The target is bacterial ribose-5-phosphate isomerase.

Target sequence: MELGVSENQIAKTVLLATDHAGFELKEKIKSFLRANNFVVEDLGAFSMDETDDYPVYVHMAGKRVSAEPEKYVAIIFGGSGQGEAIVANRYKNVRAVVCYEIKEDIVKIAREHNDANVLSLGSRFGLDEDEAKEAVLKFLTTPFSGDKRHMRRIAQIDSEPRSENSF

Starting minibinder sequence: MTREERYAEAKRRIDERYLRDMAEVDEQQRQEARNLLAQLDKSDPDINARRLEIYDRVHEQFQPEAVRLDRERYDALAALRAQ

This is the structural model for those sequences.
């Protein structure tokens, strides 16, 4: 199957980043994506060092997506996925979402409505390996809708509020 | 074998070579990152900045070979589809 080379989805390199908590899931997703013809860059962690700190690895992914959002998307892993998404969302141009399950189609909605470009997976909550693969594929293969109302709202995420409306 | 079976076999061989070669790059990258991280001063108040510098350096060191392998697989699959 050549999912990573479809004419609609070839443009972006998939960054992977995790601390020790998500290391094993990251390795499985890396192998899966490369076997499915995606271009993948592994940003670490590179071992099960239980003393590592997740913000370092998320900064690796966030700064790249922030600087070149047309070139990169990221999958980040951790225990809960929440702290990782918080760090990622501190970067301009980054729109990180957390996924704990596949049945509500939240990943598809995040792509279609919010042009989400970082997917955060919590290895301790909900998704087994097969479900994580499904969520990741859906994230990587669902296009942004292009709807003008969503584009307008996305453009406001990184803008400062108007000065007459702030306190 | 059918045409579809021959195509699948050829694709499998291209993918297997790519995955083997990329796994070697991954291992070399992992070893280099571990070696550099082991040299860090754990009491450095800026240790996270040092970790980021190491990860960036290691990424740049191995990125050219990873890109080459990705291009080789892409070209091989394109040639296979053209047959």
């Amino acid at each position: 199957m050549e999912l990573g080379v479809s004419e609609n989805q070839i443009a972006k390199t998939v960054l992977l980043a995790t601390d020790h908590a998500g290391f094993e899931l990251k390795e499985k997703i890396k192998s899966f994506l490369r076997a499915n013809n995606f271009v993948v860059e592994d940003l670490g962690a590179f071992s099960m060092d239980e003393t590592d700190d997740y913000p370092v690895y998320v900064h690796m992914a966030g700064k790249r997506v922030s600087a070149e959002p047309e070139k990169y998307v990221a999958i980040i892993f951790g225990g809960s996925g929440q702290g990782e998404a918080i760090v990622a969302n501190r970067y301009k141009n980054v729109r990180a979402v957390v996924c704990y399950e596949i049945k509500e189609d939240i990943v598809k909605i995040a792509r279609e409505h919010n042009d989400a470009n970082v997917l955060s997976l919590g290895s301790r909550f909900g998704l087994d390996e097969d479900e994580a693969k499904e969520a990741v594929l859906k994230f990587l293969t669902t296009p942004f809708s292009g709807d003008k109302r969503h584009m307008r709202r996305i453009a406001q995420i990184d803008s400062e509020p108007r000065s007459e409306n702030s306190f | 074998m059918t045409r579809e079976e021959r195509y699948a076999e050829a694709k499998r061989r291209i993918d297997e070579r790519y995955l083997r070669d990329m796994a070697e790059v991954d291992e070399q990258q992992r070893q280099e990152a571990r070696n550099l991280l082991a040299q860090l001063d754990k009491s450095d108040p800026d240790i996270n900045a040092r970790r980021l510098e190491i990860y960036d350096r290691v990424h740049e060191q191995f990125q050219p070979e990873a890109v080459r392998l990705d291009r080789e697989r892409y070209d091989a699959l394109a040639a296979l589809r053209a047959q």

Every structure and binding effect I describe is computed, and none is measured.

## Step 1: Q29R and K42R

The binding outlook for Q29R with K42R is predicted to be positive. On the binder's first helix, Arg29 rests against the target's Phe46, as the glutamine does, and adds a salt bridge to Asp42, despite the nearby positive charges of target Lys30 and Arg34. In the binder's loop, Lys42 has no regular partner, whereas Arg42 pairs with target Asp49 and hydrogen-bonds to Thr51. Arginine's reach may help at either site, but we cannot divide the credit. This double mutant becomes the parent, the design we build on.

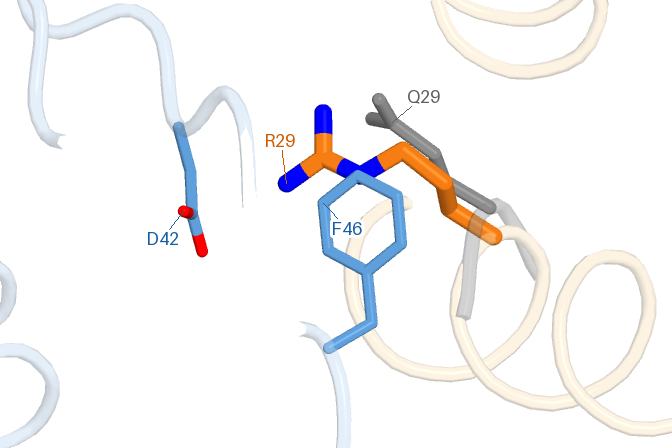
Q29R beside target Asp42 and Phe46, with the old side chain gray, the new one orange and target residues blue. Only one of the repeated predictions is pictured each time, with dashes for its possible hydrogen bonds; the discussion ignores those that don't recur across predictions.

## Step 2: R71I

The R71I variant's affinity is estimated to be lower than the parent's. Arg71, on the binder's second helix, lies against the target's Met1, and isoleucine makes no lasting contact. The bridge from binder Arg29 to target Asp42 also disappears. Perhaps a short, branched side chain cannot span the gap, and we keep Arg71.

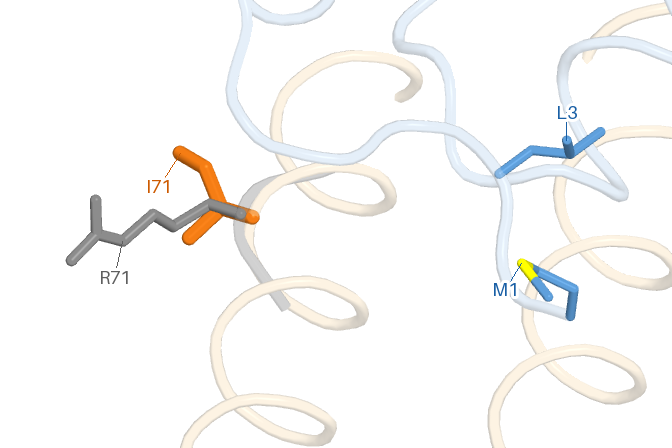
R71I with the target's Met1 and Leu3.

## Step 3: M22D

Going by the prediction, I'd call M22D a heavy loser for binding. Met22, in the binder's first helix, leans on the target's Arg34. You might expect aspartate to pair with that arginine, but it finds no stable partner. The binder shifts, and its Leu19 leaves target Arg34 and Ala35. This spot seems to need a long side chain for packing, so Met22 stays.

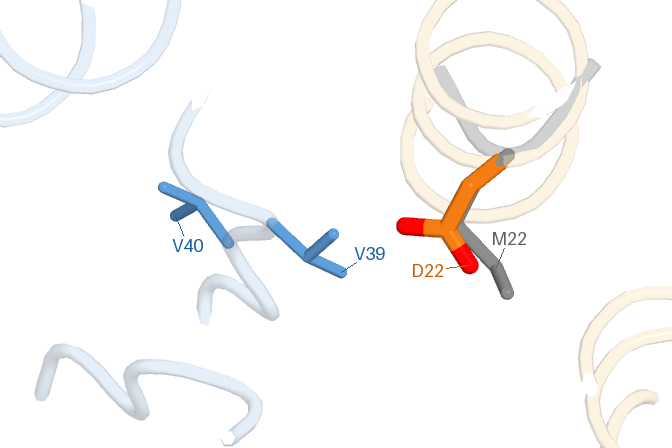
M22D near target Val39 and Val40, with the old binder laid over the new pose.

## Step 4: D26W

Predicted affinity after D26W is sharply reduced. Asp26, on the binder's first helix, forms salt bridges with the target's Lys30 and Arg34. Tryptophan gives these up to sit against target Phe46, and the binder moves. I infer that aromatic packing is a poor substitute for a negative charge facing this basic patch. The parent stands.

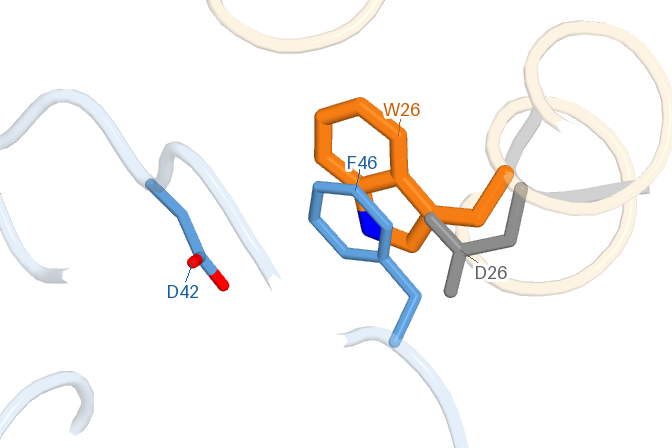
D26W near target Asp42 and Phe46, with the old binder superimposed on the new pose.

## Step 5: L19F

We compare L19F with the parent, and its modelled binding is worse. At this first-helix position, leucine and phenylalanine both touch the target's Arg34 and Ala35. Farther along, however, binder Arg29 loses its bridge to target Asp42. The larger ring may subtly change how the helix sits, and we keep leucine.

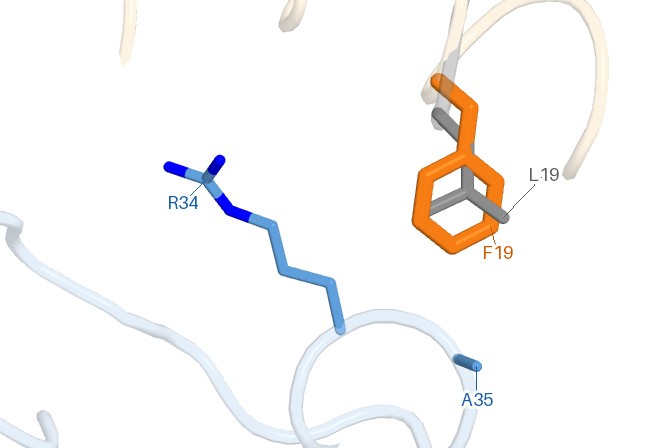
L19F with the target's Arg34 and Ala35.

## Step 6: L19E

For L19E, the computed binding outlook is strongly negative. Glutamate fails to hold leucine's contacts with target Arg34 and Ala35. Elsewhere, binder Arg29 parts from target Asp42, and binder Asn48 loses a hydrogen bond to target Asp53. Position 19 appears to need a well-fitted hydrophobic group, even beside an arginine. Leu19 stays.

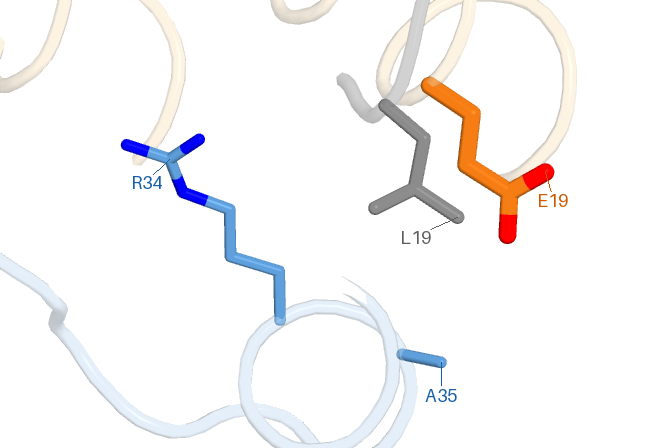
L19E alongside target Arg34 and Ala35.

## Step 7: K11F

The K11F variant's affinity is estimated to fall below the parent's. Lys11, early in the binder's first helix, hydrogen-bonds to the target's Asn37. Phenylalanine has no donor in its side chain and only grazes that residue, which may explain the decline. Binder Leu19, Arg29 and Asn48 also lose contacts. We retain lysine.

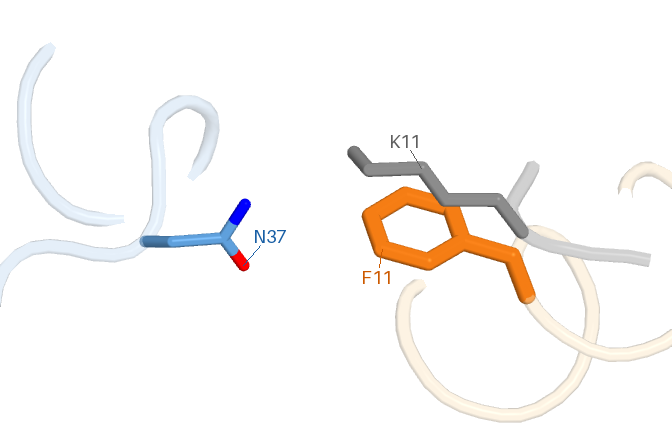
K11F with the target's Asn37.

## Step 8: D70H

I'd call D70H a big predicted loss for binding. On the binder's second helix, Asp70 touches the target's Leu3 and Val39, while histidine keeps only Val39. Binder His59 gains contact with target Arg64, but binder Arg29 loses its salt bridge. These changes do not readily explain so large a drop. The parent is unchanged.

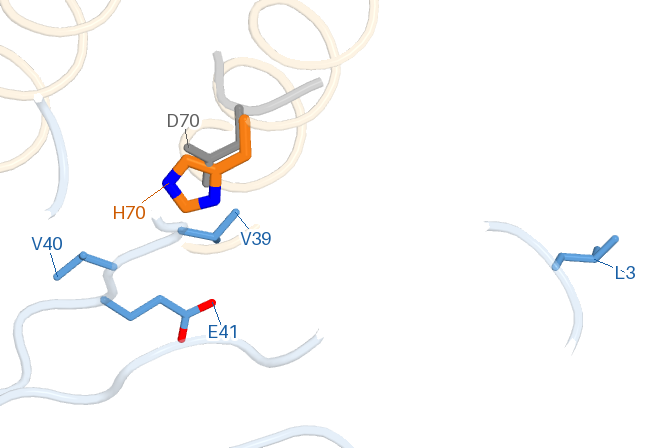
D70H among target Leu3, Val39, Val40 and Glu41.

## Step 9: M22Q and R29Q

After M22Q and R29Q together, expected affinity is reduced. Both first-helix positions keep their packing partners, Gln22 against target Arg34 and Gln29 against target Phe46. Removing binder Arg29 relieves the crowding of positive charges, but sacrifices the bridge to target Asp42. That loss could matter, as could the more polar side chain at 22. Neither mutation goes forward.

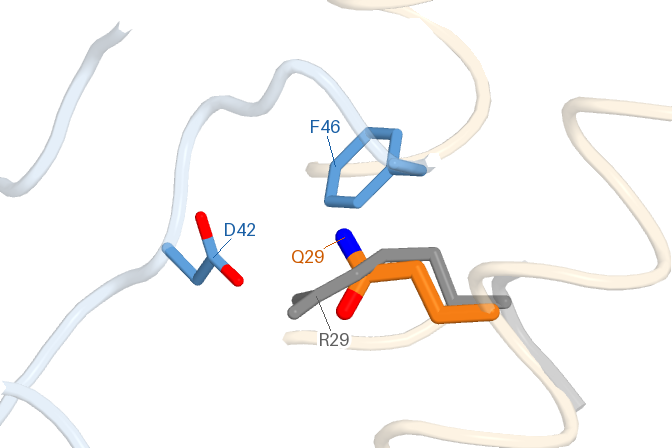
R29Q with the target's Asp42 and Phe46.

## Step 10: K11I

Set against the parent, K11I is predicted to bind worse. Binder Lys11's hydrogen bond to target Asn37 goes, and isoleucine establishes nothing in its place. With phenylalanine also falling short, this suggests that a long, polar side chain suits the position. Lys11 remains.

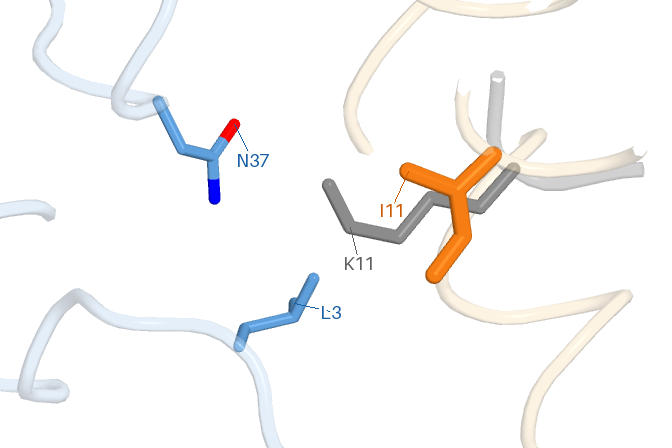
K11I with target Leu3 and Asn37.

## Step 11: D56E

The modelled binding outlook for D56E is positive. On the binder's second helix, Asp56 already forms salt bridges with the target's Lys63 and Arg64. Glutamate preserves them and also nestles against target Met60, so its extra methylene seems to add packing at no cost in charge. Around target Phe46, binder Val58 gains contact, and binder Arg30 trades packing for a hydrogen bond to the backbone. D56E joins the parent.

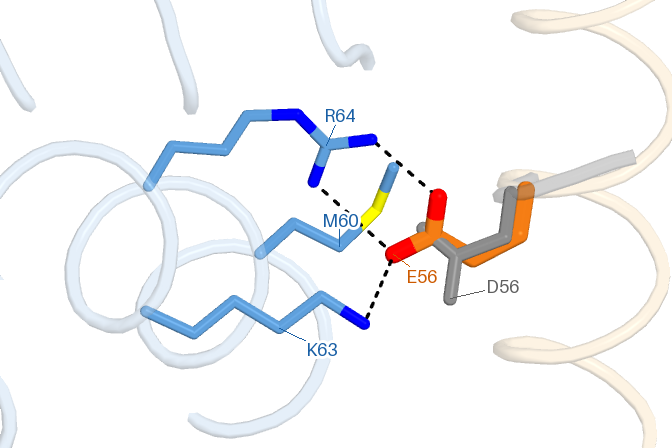
D56E with the target's Met60, Lys63 and Arg64.

## Step 12: L19V and R29T

With L19V and R29T, affinity is estimated to be lower than the new parent's. The shorter Val19 loses leucine's hold on target Arg34 and Ala35, while Thr29 keeps target Phe46 but loses Asp42. Binder His59 and Gln63 gain hydrogen bonds, but its Arg30 and Arg73 lose some, and Asp26 no longer bridges to target Lys30. Either shortened side chain could be responsible, and we adopt neither.

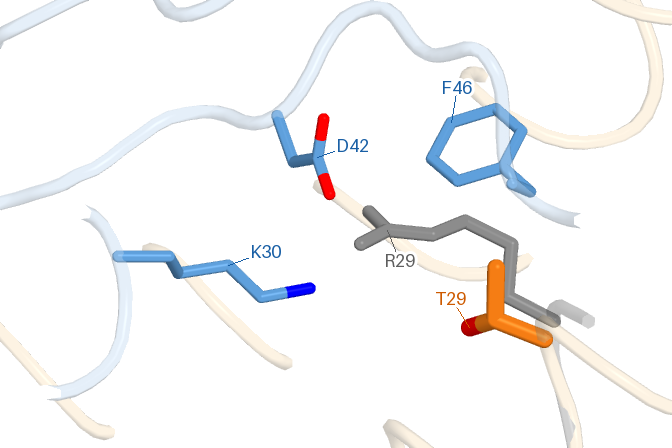
R29T with target Lys30, Asp42 and Phe46.

## Step 13: D70Q

I'd call D70Q a loser by a wide margin in predicted binding. Glutamine touches the target's Val39 just as aspartate does. Yet binder Arg73 loses its hydrogen bonds to the backbone of target Arg34 and Phe38, and binder Tyr18 comes away from that same arginine. Perhaps Asp70's charge holds Arg73 in place, a helical turn away, which would fit the histidine result too. We keep aspartate.

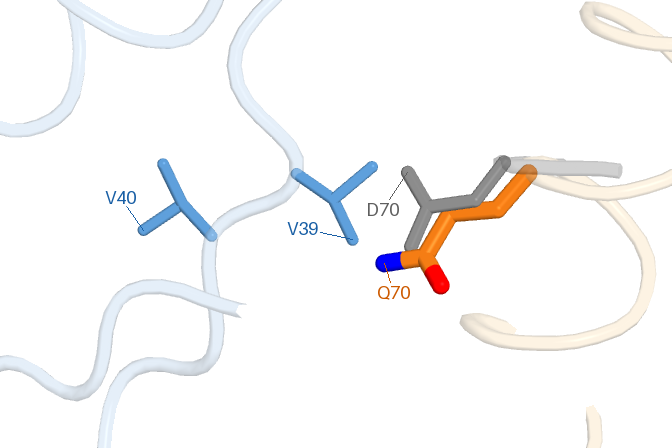
D70Q beside the target's Val39 and Val40.

## Step 14: E56W and R81H

Computed affinity after E56W and R81H is greatly reduced. Trp56 still lies against the target's Met60, but cannot make glutamate's salt bridges to Lys63 and Arg64. Position 81, near the end of the binder's second helix, has no persistent target contact in either form. The lost bridges are the likelier cause, although the pairing leaves that open. Both mutations are dropped.

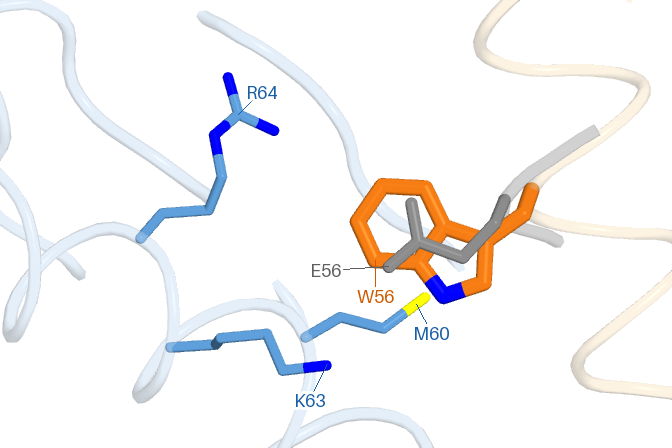
E56W with target Met60, Lys63 and Arg64.

## Step 15: L52M

We weigh L52M against the parent, and its predicted binding is better. Leu52, on the binder's second helix, sits against the target's Val56 and Met60. Methionine keeps both and reaches the target's His59 as well, so its longer, flexible chain probably follows this helical surface more closely. Binder Tyr55 also settles onto target Gly44 and Ala45, and binder Arg30 regains its packing with Phe46. We carry L52M forward.

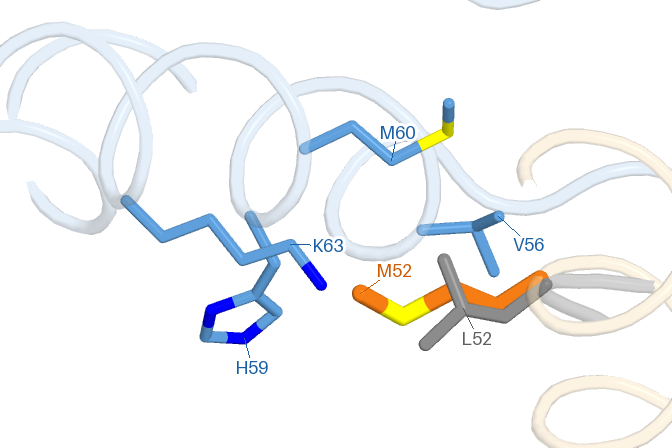
L52M among the target's Val56, His59, Met60 and Lys63.

## Step 16: D15E

For D15E, the predicted binding outlook is about neutral. At this position on the binder's first helix, either acid merely brushes the target's Asn37, so the extra length seems to offer little. Binder Arg30 loses its links to target Glu27 and the Phe46 backbone, with no evident overall cost. The parent keeps Asp15.

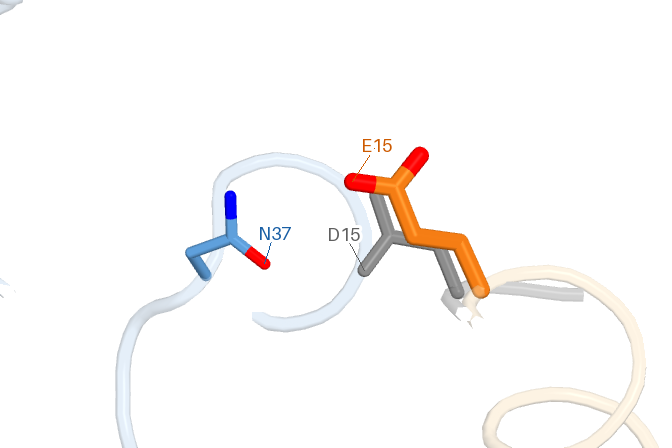
D15E beside the target's Asn37.

## Step 17: R30L and D70Y

The variant with R30L and D70Y has an estimated affinity far below the parent's. In the parent, Arg30 forms a salt bridge with target Glu27 and both packs against and hydrogen-bonds to Phe46, while Asp70 touches target Val39. The mutant cannot be placed reliably on the target, so I have no new contacts to describe. Losing either charge might contribute, and we take neither mutation.

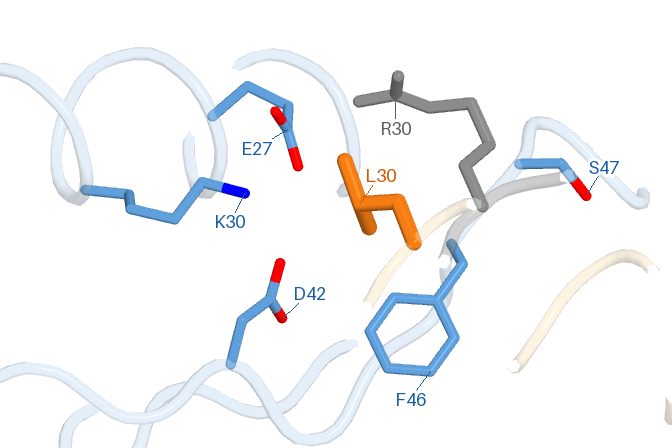
R30L with target Glu27, Lys30, Asp42, Phe46 and Ser47.

## Step 18: E56I

On the computation, I'd call E56I a loser for binding. Isoleucine gives up the salt bridges to target Lys63 and Arg64 and only skims Met60. Binder Arg30 also lets go of target Phe46, and binder Met52 of target His59. This single mutation supports the idea that position 56 needs an acid, and Glu56 stays.

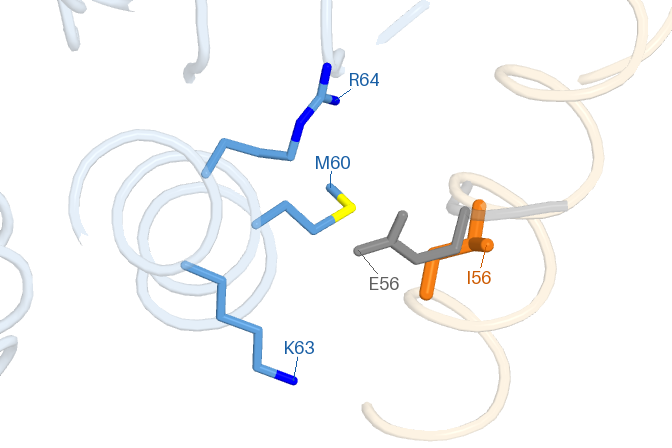
E56I alongside the target's Met60, Lys63 and Arg64.

## What the target wants

The best design comes from step 15. It carries Q29R, K42R, L52M and D56E, and is predicted to bind far better than the starting design, with a confidently modelled interface.

Final sequence: MTREERYAEAKRRIDERYLRDMAEVDEQRRQEARNLLAQLDRSDPDINARRMEIYERVHEQFQPEAVRLDRERYDALAALRAQ

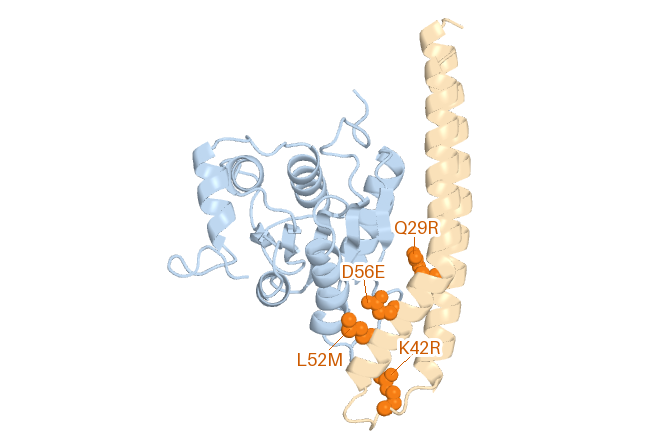
The whole final complex, with the target pale blue, the binder pale orange and side chains that differ from the start as orange spheres.

The predictions favor acids opposite the target's basic patches: aspartate at binder position 26 for Lys30 and Arg34, and glutamate at 56 for Lys63 and Arg64. Beside those acids, they favor well-fitted aliphatic side chains, with binder Leu19 and Met22 against target Arg34, and binder Met52 across target Val56, His59 and Met60.

Binder arginines at 29, 30 and 42 engage the target's loop from Phe46 to Thr51, although none is tested alone, and Arg29's bridge to target Asp42 is absent from the final model. Binder Tyr55 also lies along that loop, its His59 and Gln63 hydrogen-bond to target Glu41, and its Arg73 holds the target's backbone. Those roles rest on the modelled structure alone.

The predictions also favor keeping the binder's Lys11, Arg71 and especially Asp70, which seems to matter more than its modest contact suggests. They argue against acids at 19 or 22, an aromatic ring at 19, and trading the salt bridges at 26 or 56 for hydrophobic bulk.